The binder covers a surface of the head-tail adaptor protein made of several β-strands and their neighbouring loops, where aromatic and aliphatic side chains lie among charged ones. It is a nanobody (VHH) of 125 residues, numbered sequentially along the chain rather than by an antibody scheme. All structures and changes in binding described here are computed, not measured.

Target sequence: MINAEIGSMDKKIHILQYVDKEDEYGLTHQEKVDVIGHSIWARMEPFRGKEYYEQFKDKVQETIKVTIRYRKGLNTNMLIYYQGVLYEIQTISDVYMAHVKLEIMCRRLQRGAEDED

Starting binder sequence: QVQLVESGGGSVQAGGSLRLSCAASGNTSSLKAMGWFRQGPGKEREGVASIQLRVGFVYYTDSVKGRFTISQDNAKNTIYLQMNSLKPEDTAMYFCAGATNPADDLIAPEAYTYWGRGTQVTVSS

In silico complex, binder last:
Amino acid sequence: MINAEIGSMDKKIHILQYVDKEDEYGLTHQEKVDVIGHSIWARMEPFRGKEYYEQFKDKVQETIKVTIRYRKGLNTNMLIYYQGVLYEIQTISDVYMAHVKLEIMCRRLQRGAEDED
Amino acid sequence: QVQLVESGGGSVQAGGSLRLSCAASGNTSSLKAMGWFRQGPGKEREGVASIQLRVGFVYYTDSVKGRFTISQDNAKNTIYLQMNSLKPEDTAMYFCAGATNPADDLIAPEAYTYWGRGTQVTVSS
């Protein structure tokens, strides 16, 4: 009686954090550092809510829900990496406050550094 | 086929700095990750720092965090390891490694296909 839920986390992701570094010329730049040190298992699902789509349609097609086992220390300033693509973390929810799994809503990172200014 | 050549090793006093370079040649477009490993006398090879070349995210082993910085140039054929605040415990042969497939664990030596000959780093007290 094997439950299909056993295989539901079948994607490998990395969780990254920006860290400021100063180069040999005194200029500051950011590294993206793997917070955990290795990949972790996740479920990744496209977001499909119609009402959310109508309100944010330029951005919704790049929104996904990522589900992982519970862990402490994650925040919304972090990134998710999967197969060459970076995602910004929007929200993190402890499902039922049960400390079993986290549901993470994230959006594909936009190209272009000028987006920040 | 990829060839990796390290340089920049040498001897330095504790608290000093060194910068290692690793130049890749051959079919370098096949590389997905590169990293620095080290091996002290009678010890197993251990991961030090690694970089995912396409996106540029990095990993550091705990003993070097804040002291070492891995980087790549714009051509993405060379990686560097800036080693600051060196300690005698950092004394080892340092190897450059390259991987053609994404690895689940960027510090595992078995994930890397190509290896350089190594460059010696000696830190005296």

In the starting model, the binder's CDR2 lies along the target strand running from Glu31 to Asp34 and also reaches the target's His14, Leu16, Tyr81 and Leu86. CDR3 meets the target at Lys12 and Ser39. The starting design serves as the current lead until a variant improves on it.

Grafting V58Y onto the current lead is predicted to loosen its grip on the target greatly. Val58, in CDR2, packs against the target's Glu31 and Val33, while its backbone hydrogen-bonds to the backbones of target Lys32 and Asp34, as in a β-sheet. The tyrosine variant has no reliable bound pose. Valine favors strand geometry, and a much larger ring may not fit where the two backbones must come together.

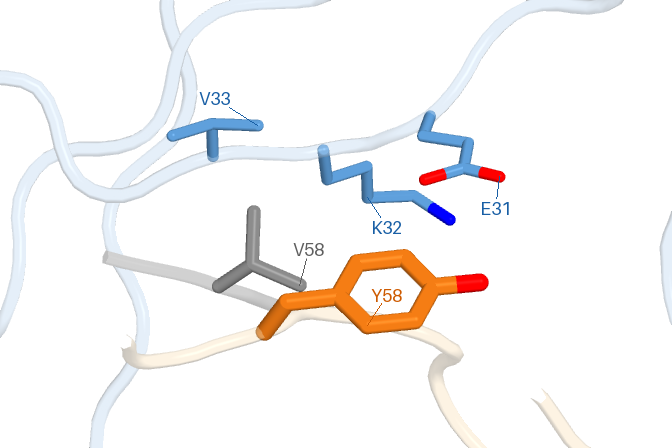
V58Y beside target Glu31, Lys32 and Val33, with the old side chain in gray, the new one in orange and target residues in blue. The close-ups each come from a single predicted structure, whose polar contacts are dashed; the discussion ignores those that don't recur across predictions.

With F57L+Y59F, the binder is predicted to bind far more loosely. In CDR2, Phe57 rests against the target's His14, Leu16, Lys32, Asp34 and Tyr81, and Tyr59 against its Asp34 and Gly37. The variant trades one ring for a smaller side chain and removes the hydroxyl from the other. Its placement on the target is uncertain, and the loss cannot be assigned to either replacement alone.

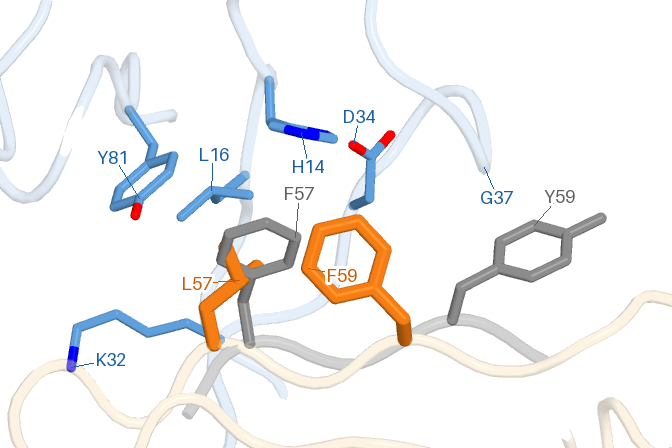
F57L+Y59F with target His14, Leu16, Lys32, Asp34, Gly37 and Tyr81.

Bearing D104N+D105Q, the binder is expected to bind much less strongly. Asp104, in CDR3, forms a salt bridge with target Lys12 and hydrogen-bonds through its backbone to target Ser39, while Asp105 only grazes the target's Gly37 and His38. Turning both acids into amides removes two negative charges, but no dependable pose emerges to show which change matters.

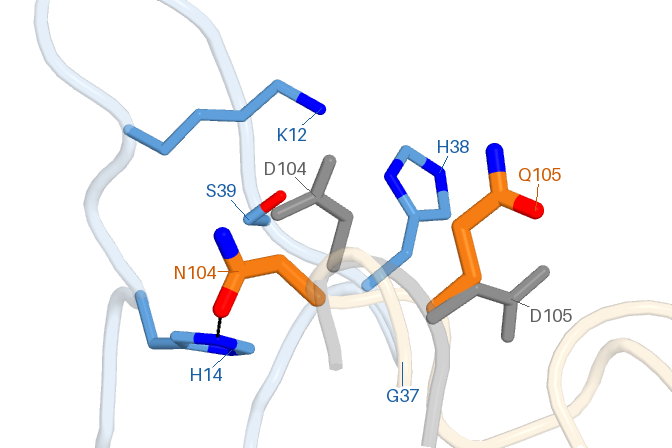
D104N+D105Q with target Lys12, His14, Gly37, His38 and Ser39.

Adding F57R+D104S should make binding far weaker. A flexible, charged arginine replaces the ring next to target Leu16 and Tyr81, and serine cannot form the salt bridge to target Lys12. The model does not settle on a bound arrangement, so either replacement, or both, could be responsible.

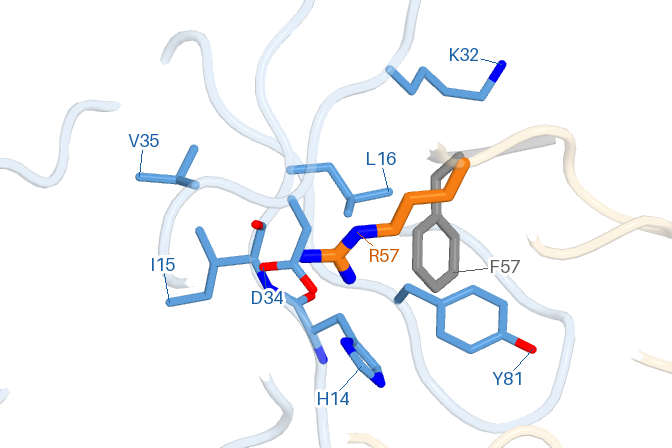
F57R laid onto the earlier design's pose, near target His14, Leu16, Lys32, Asp34 and Tyr81.

Grafting Y59F alone onto the current lead loosens its predicted grip. Where tyrosine packs on target Asp34 and Gly37, phenylalanine just brushes Gly37. Binder Gln52 and Val55 gain contacts, but Phe57 leaves target Lys32, Val58 loses its backbone bond to target Asp34, and the Asp104 salt bridge disappears. The hydroxyl probably suits this polar patch and helps keep CDR2 seated.

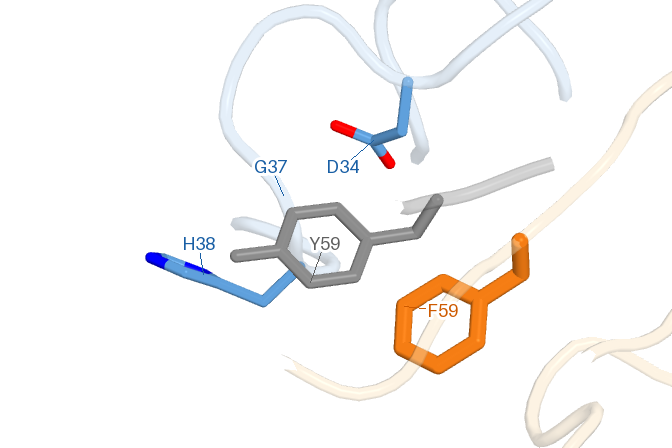
Y59F with target Asp34, Gly37 and His38.

With K32D, the binder is predicted to bind more tightly, and this variant becomes the current lead. The binder's own Lys32, in CDR1, has no persistent contact with the target, and the aspartate comes only into slight contact with target Tyr81. So little contact does not explain the gain, although a shorter side chain or the reversed charge may suit the edge of the interface.

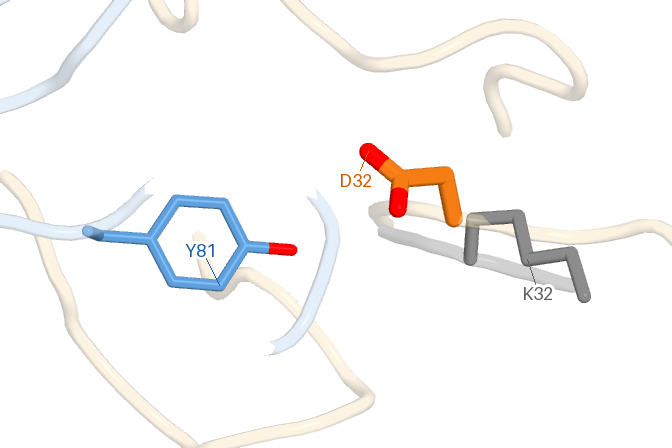
K32D in the binder, near target Tyr81.

Bearing Q52M, the binder is computed to bind less strongly. Gln52, in CDR2, both packs on target Tyr81 and hydrogen-bonds to it. Methionine is similar in size but lacks the amide, and hardly meets that residue. Binder Val55 gains a contact with target Gly84, while Ala103 loses a backbone hydrogen bond to target His14 and Asp105 stops packing on target His38. A polar partner for Tyr81 seems to be preferred here.

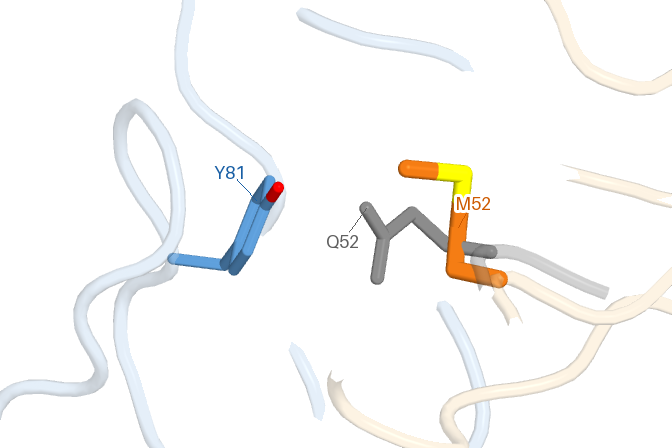
Q52M beside target Tyr81.

Adding D104N by itself should weaken binding greatly. Asparagine has nearly the shape of aspartate, yet it makes only faint contact with target Lys12, His14 and Ser39. The salt bridge and the backbone bonds to Ser39 are gone, as is the bond from binder Ala103 to target His14. The loop appears to lose its seating along with its charge.

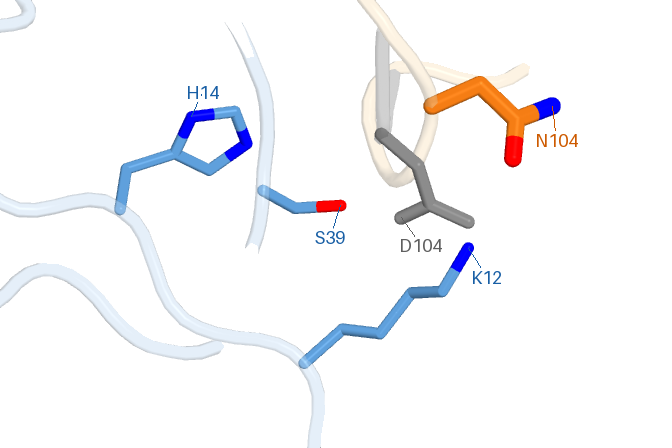
D104N with target Lys12, His14 and Ser39.

Grafting D104T onto the current lead improves its predicted grip, and the replacement is carried forward with K32D. Threonine also gives up the salt bridge, and the bond from binder Ala103 to target His14 again disappears. Unlike asparagine, however, it still packs on target Lys12 and keeps the backbone hydrogen bonds to target Ser39. Those bonds therefore seem to matter more than the charge, and a β-branched side chain may favor the extended backbone that makes them.

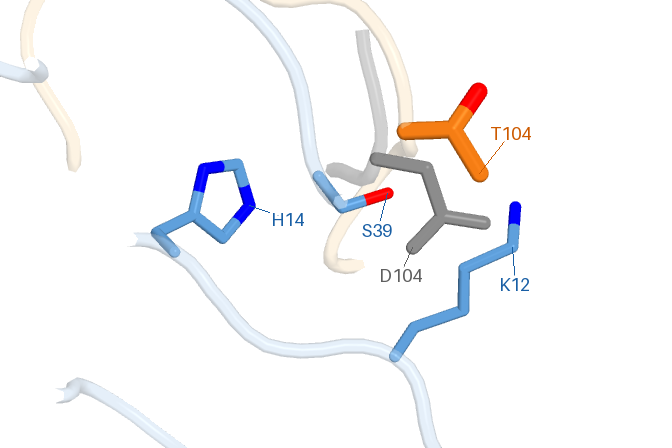
D104T with target Lys12, His14 and Ser39.

With D32Y, the binder is predicted to bind much more loosely. Neither aspartate nor tyrosine at this CDR1 position holds a lasting contact with the target in this comparison. Elsewhere, binder Arg54 leaves target Gly84 and Tyr59 leaves target Asp34, while Ile107 picks up target Gly37 and His38. The effect looks indirect, perhaps because the bulky ring displaces neighbouring loops.

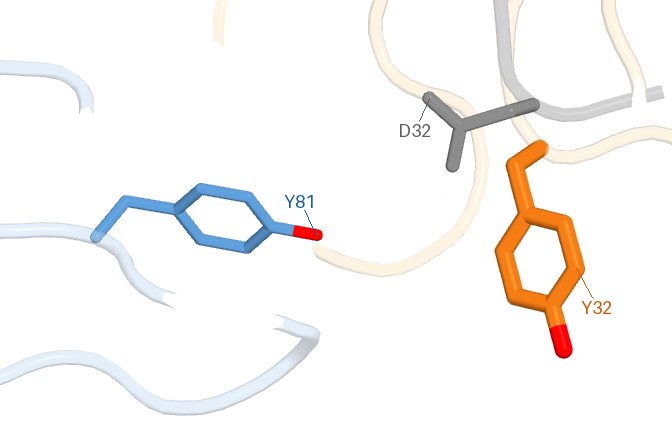
D32Y in the binder, near target Tyr81.

Bearing A103I+A111L, the binder is expected to bind more strongly, and both CDR3 replacements join the current lead. Ala103 only skims target His14, whereas Ile103 makes a backbone hydrogen bond to it. Position 111 stays clear of the target as either alanine or leucine, and binder Tyr59 gains packing on target Ile36. The larger hydrophobic side chains may steady the loop, but neither is tested alone, so the credit belongs to the pair.

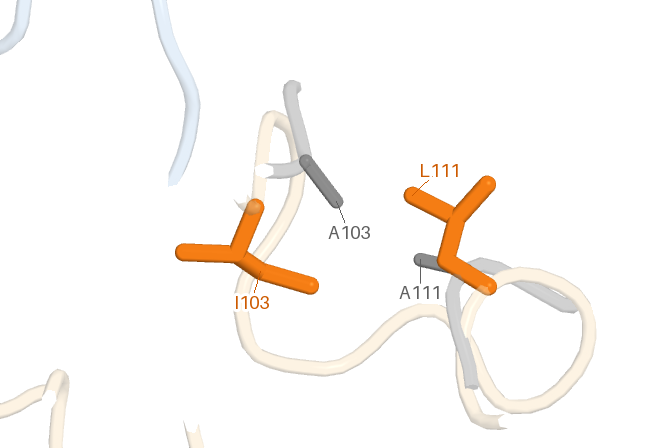
A103I+A111L, with no target residue close enough to be drawn.

Adding F57M should make binding weaker. Methionine keeps the contacts with target His14, Leu16 and Tyr81 but loses those with target Lys32 and Asp34. A flexible hydrophobic chain apparently covers only part of the patch that the flat phenyl ring spans.

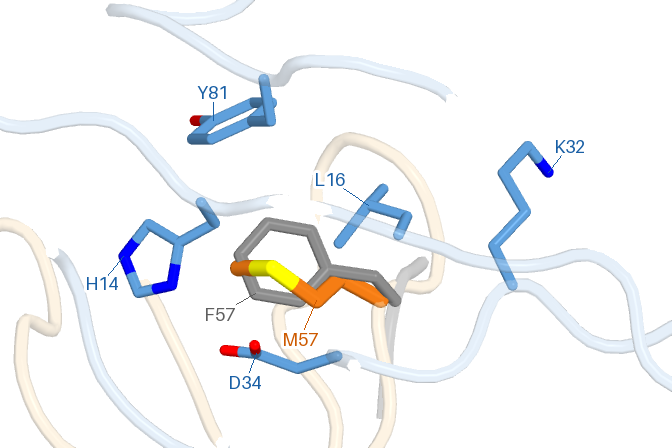
F57M with target His14, Leu16, Lys32, Asp34 and Tyr81.

Grafting R54Y onto the current lead sharply loosens its predicted grip. Arg54, in CDR2, lies against Gly84 in a target loop, and the tyrosine variant cannot be placed on the target with confidence. A stiff, neutral ring may be a poor substitute for a long, charged chain that can bend around this loop.

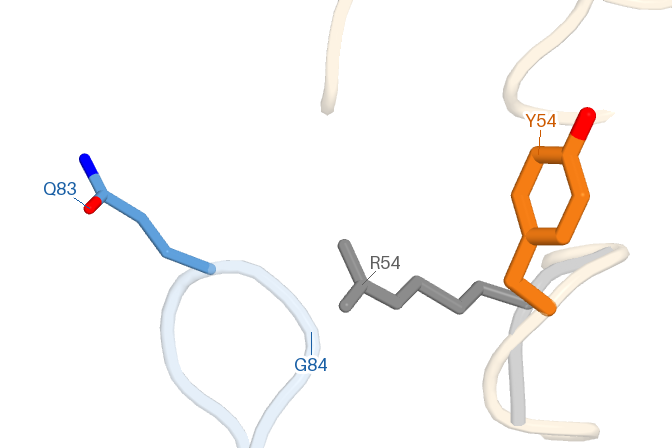
R54Y laid onto the earlier design's pose, near target Gln83 and Gly84.

With R54K, the binder is predicted to bind about as well as the current lead, which keeps its arginine. Lysine packs on target Gly84 just as arginine does. The guanidinium group thus seems dispensable, and a long, flexible, positive side chain appears to be enough.

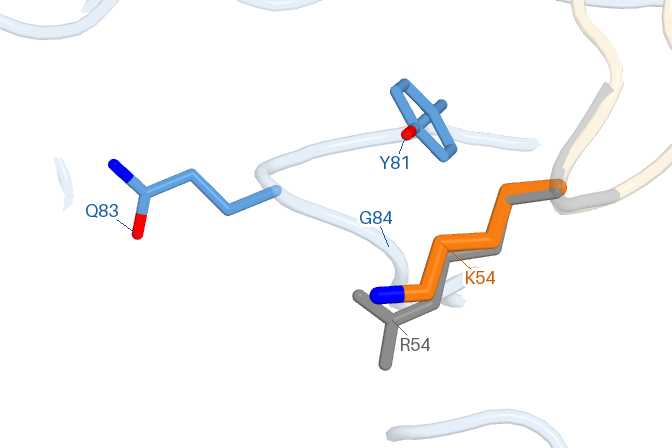
R54K with target Tyr81, Gln83 and Gly84.

Bearing F57W+T104S, the binder is computed to bind far less strongly. Tryptophan may be too large for the space Phe57 occupies between target His14, Leu16 and the Lys32 to Asp34 stretch. Serine removes the β-branch from the residue whose backbone pairs with target Ser39. With two replacements and no trustworthy pose, the cause remains open.

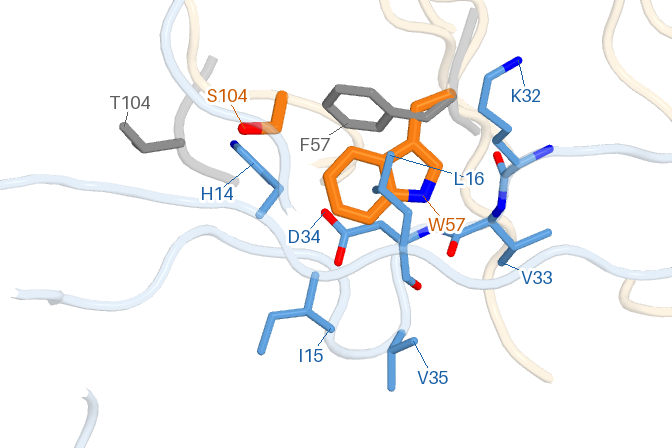
F57W+T104S laid onto the earlier design's pose, with target His14, Leu16, Lys32, Val33 and Asp34.

Adding D105S should weaken binding greatly. Asp105, in CDR3, packs against target His38 in the current lead, and the serine variant yields no convincing complex. The carboxylate may complement the histidine or help hold the loop's shape, though this modest contact does not account for so large a loss.

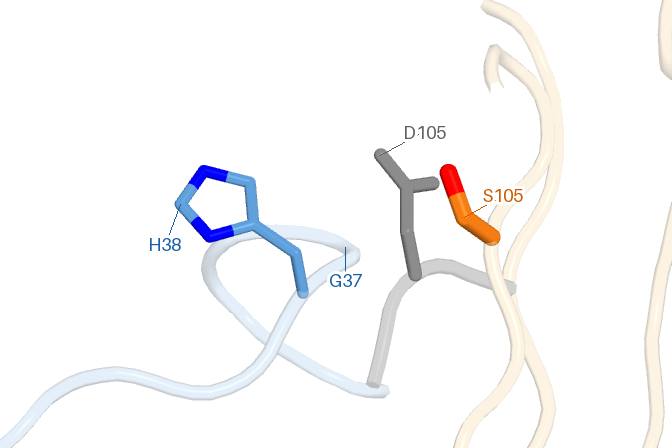
D105S laid onto the earlier design's pose, near target Gly37 and His38.

The best design overall carries K32D+A103I+D104T+A111L. It is predicted to bind far better than the starting design, and its interface is modelled with confidence.

Final binder sequence: QVQLVESGGGSVQAGGSLRLSCAASGNTSSLDAMGWFRQGPGKEREGVASIQLRVGFVYYTDSVKGRFTISQDNAKNTIYLQMNSLKPEDTAMYFCAGATNPITDLIAPELYTYWGRGTQVTVSS

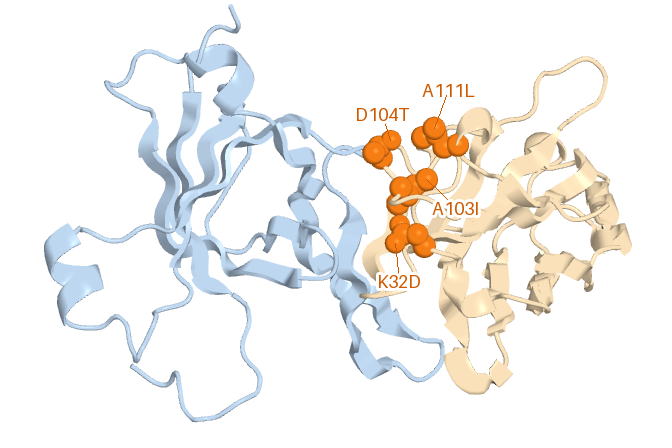
The whole final complex, with the target in pale blue, the binder in pale orange and the side chains that differ from the start as orange spheres.

The predictions favor a binder that pairs with this target's backbone in two places. In CDR2, a compact valine at 58 pairs with target Lys32 and Asp34. Around it, the models prefer phenylalanine at 57 for the His14, Leu16 and Tyr81 patch, tyrosine at 59 against Asp34, glutamine at 52 to hydrogen-bond with Tyr81, and arginine or lysine at 54 beside Gly84. Binder Val55 on target Tyr81 and Leu86, and framework Tyr60 on target Glu31, add contacts but are never varied.

In CDR3, the backbone of binder Thr104 pairs with target Ser39 and that of Leu106 with target Gly37. The predictions favor threonine at 104 even without a salt bridge, aspartate at 105 beside target His38, and isoleucine at 103 together with leucine at 111. In CDR1, they favor aspartate at 32. They argue against tyrosine at binder positions 32, 54 and 58, methionine at 52 or 57, removing the hydroxyl at 59, asparagine at 104 and serine at 105.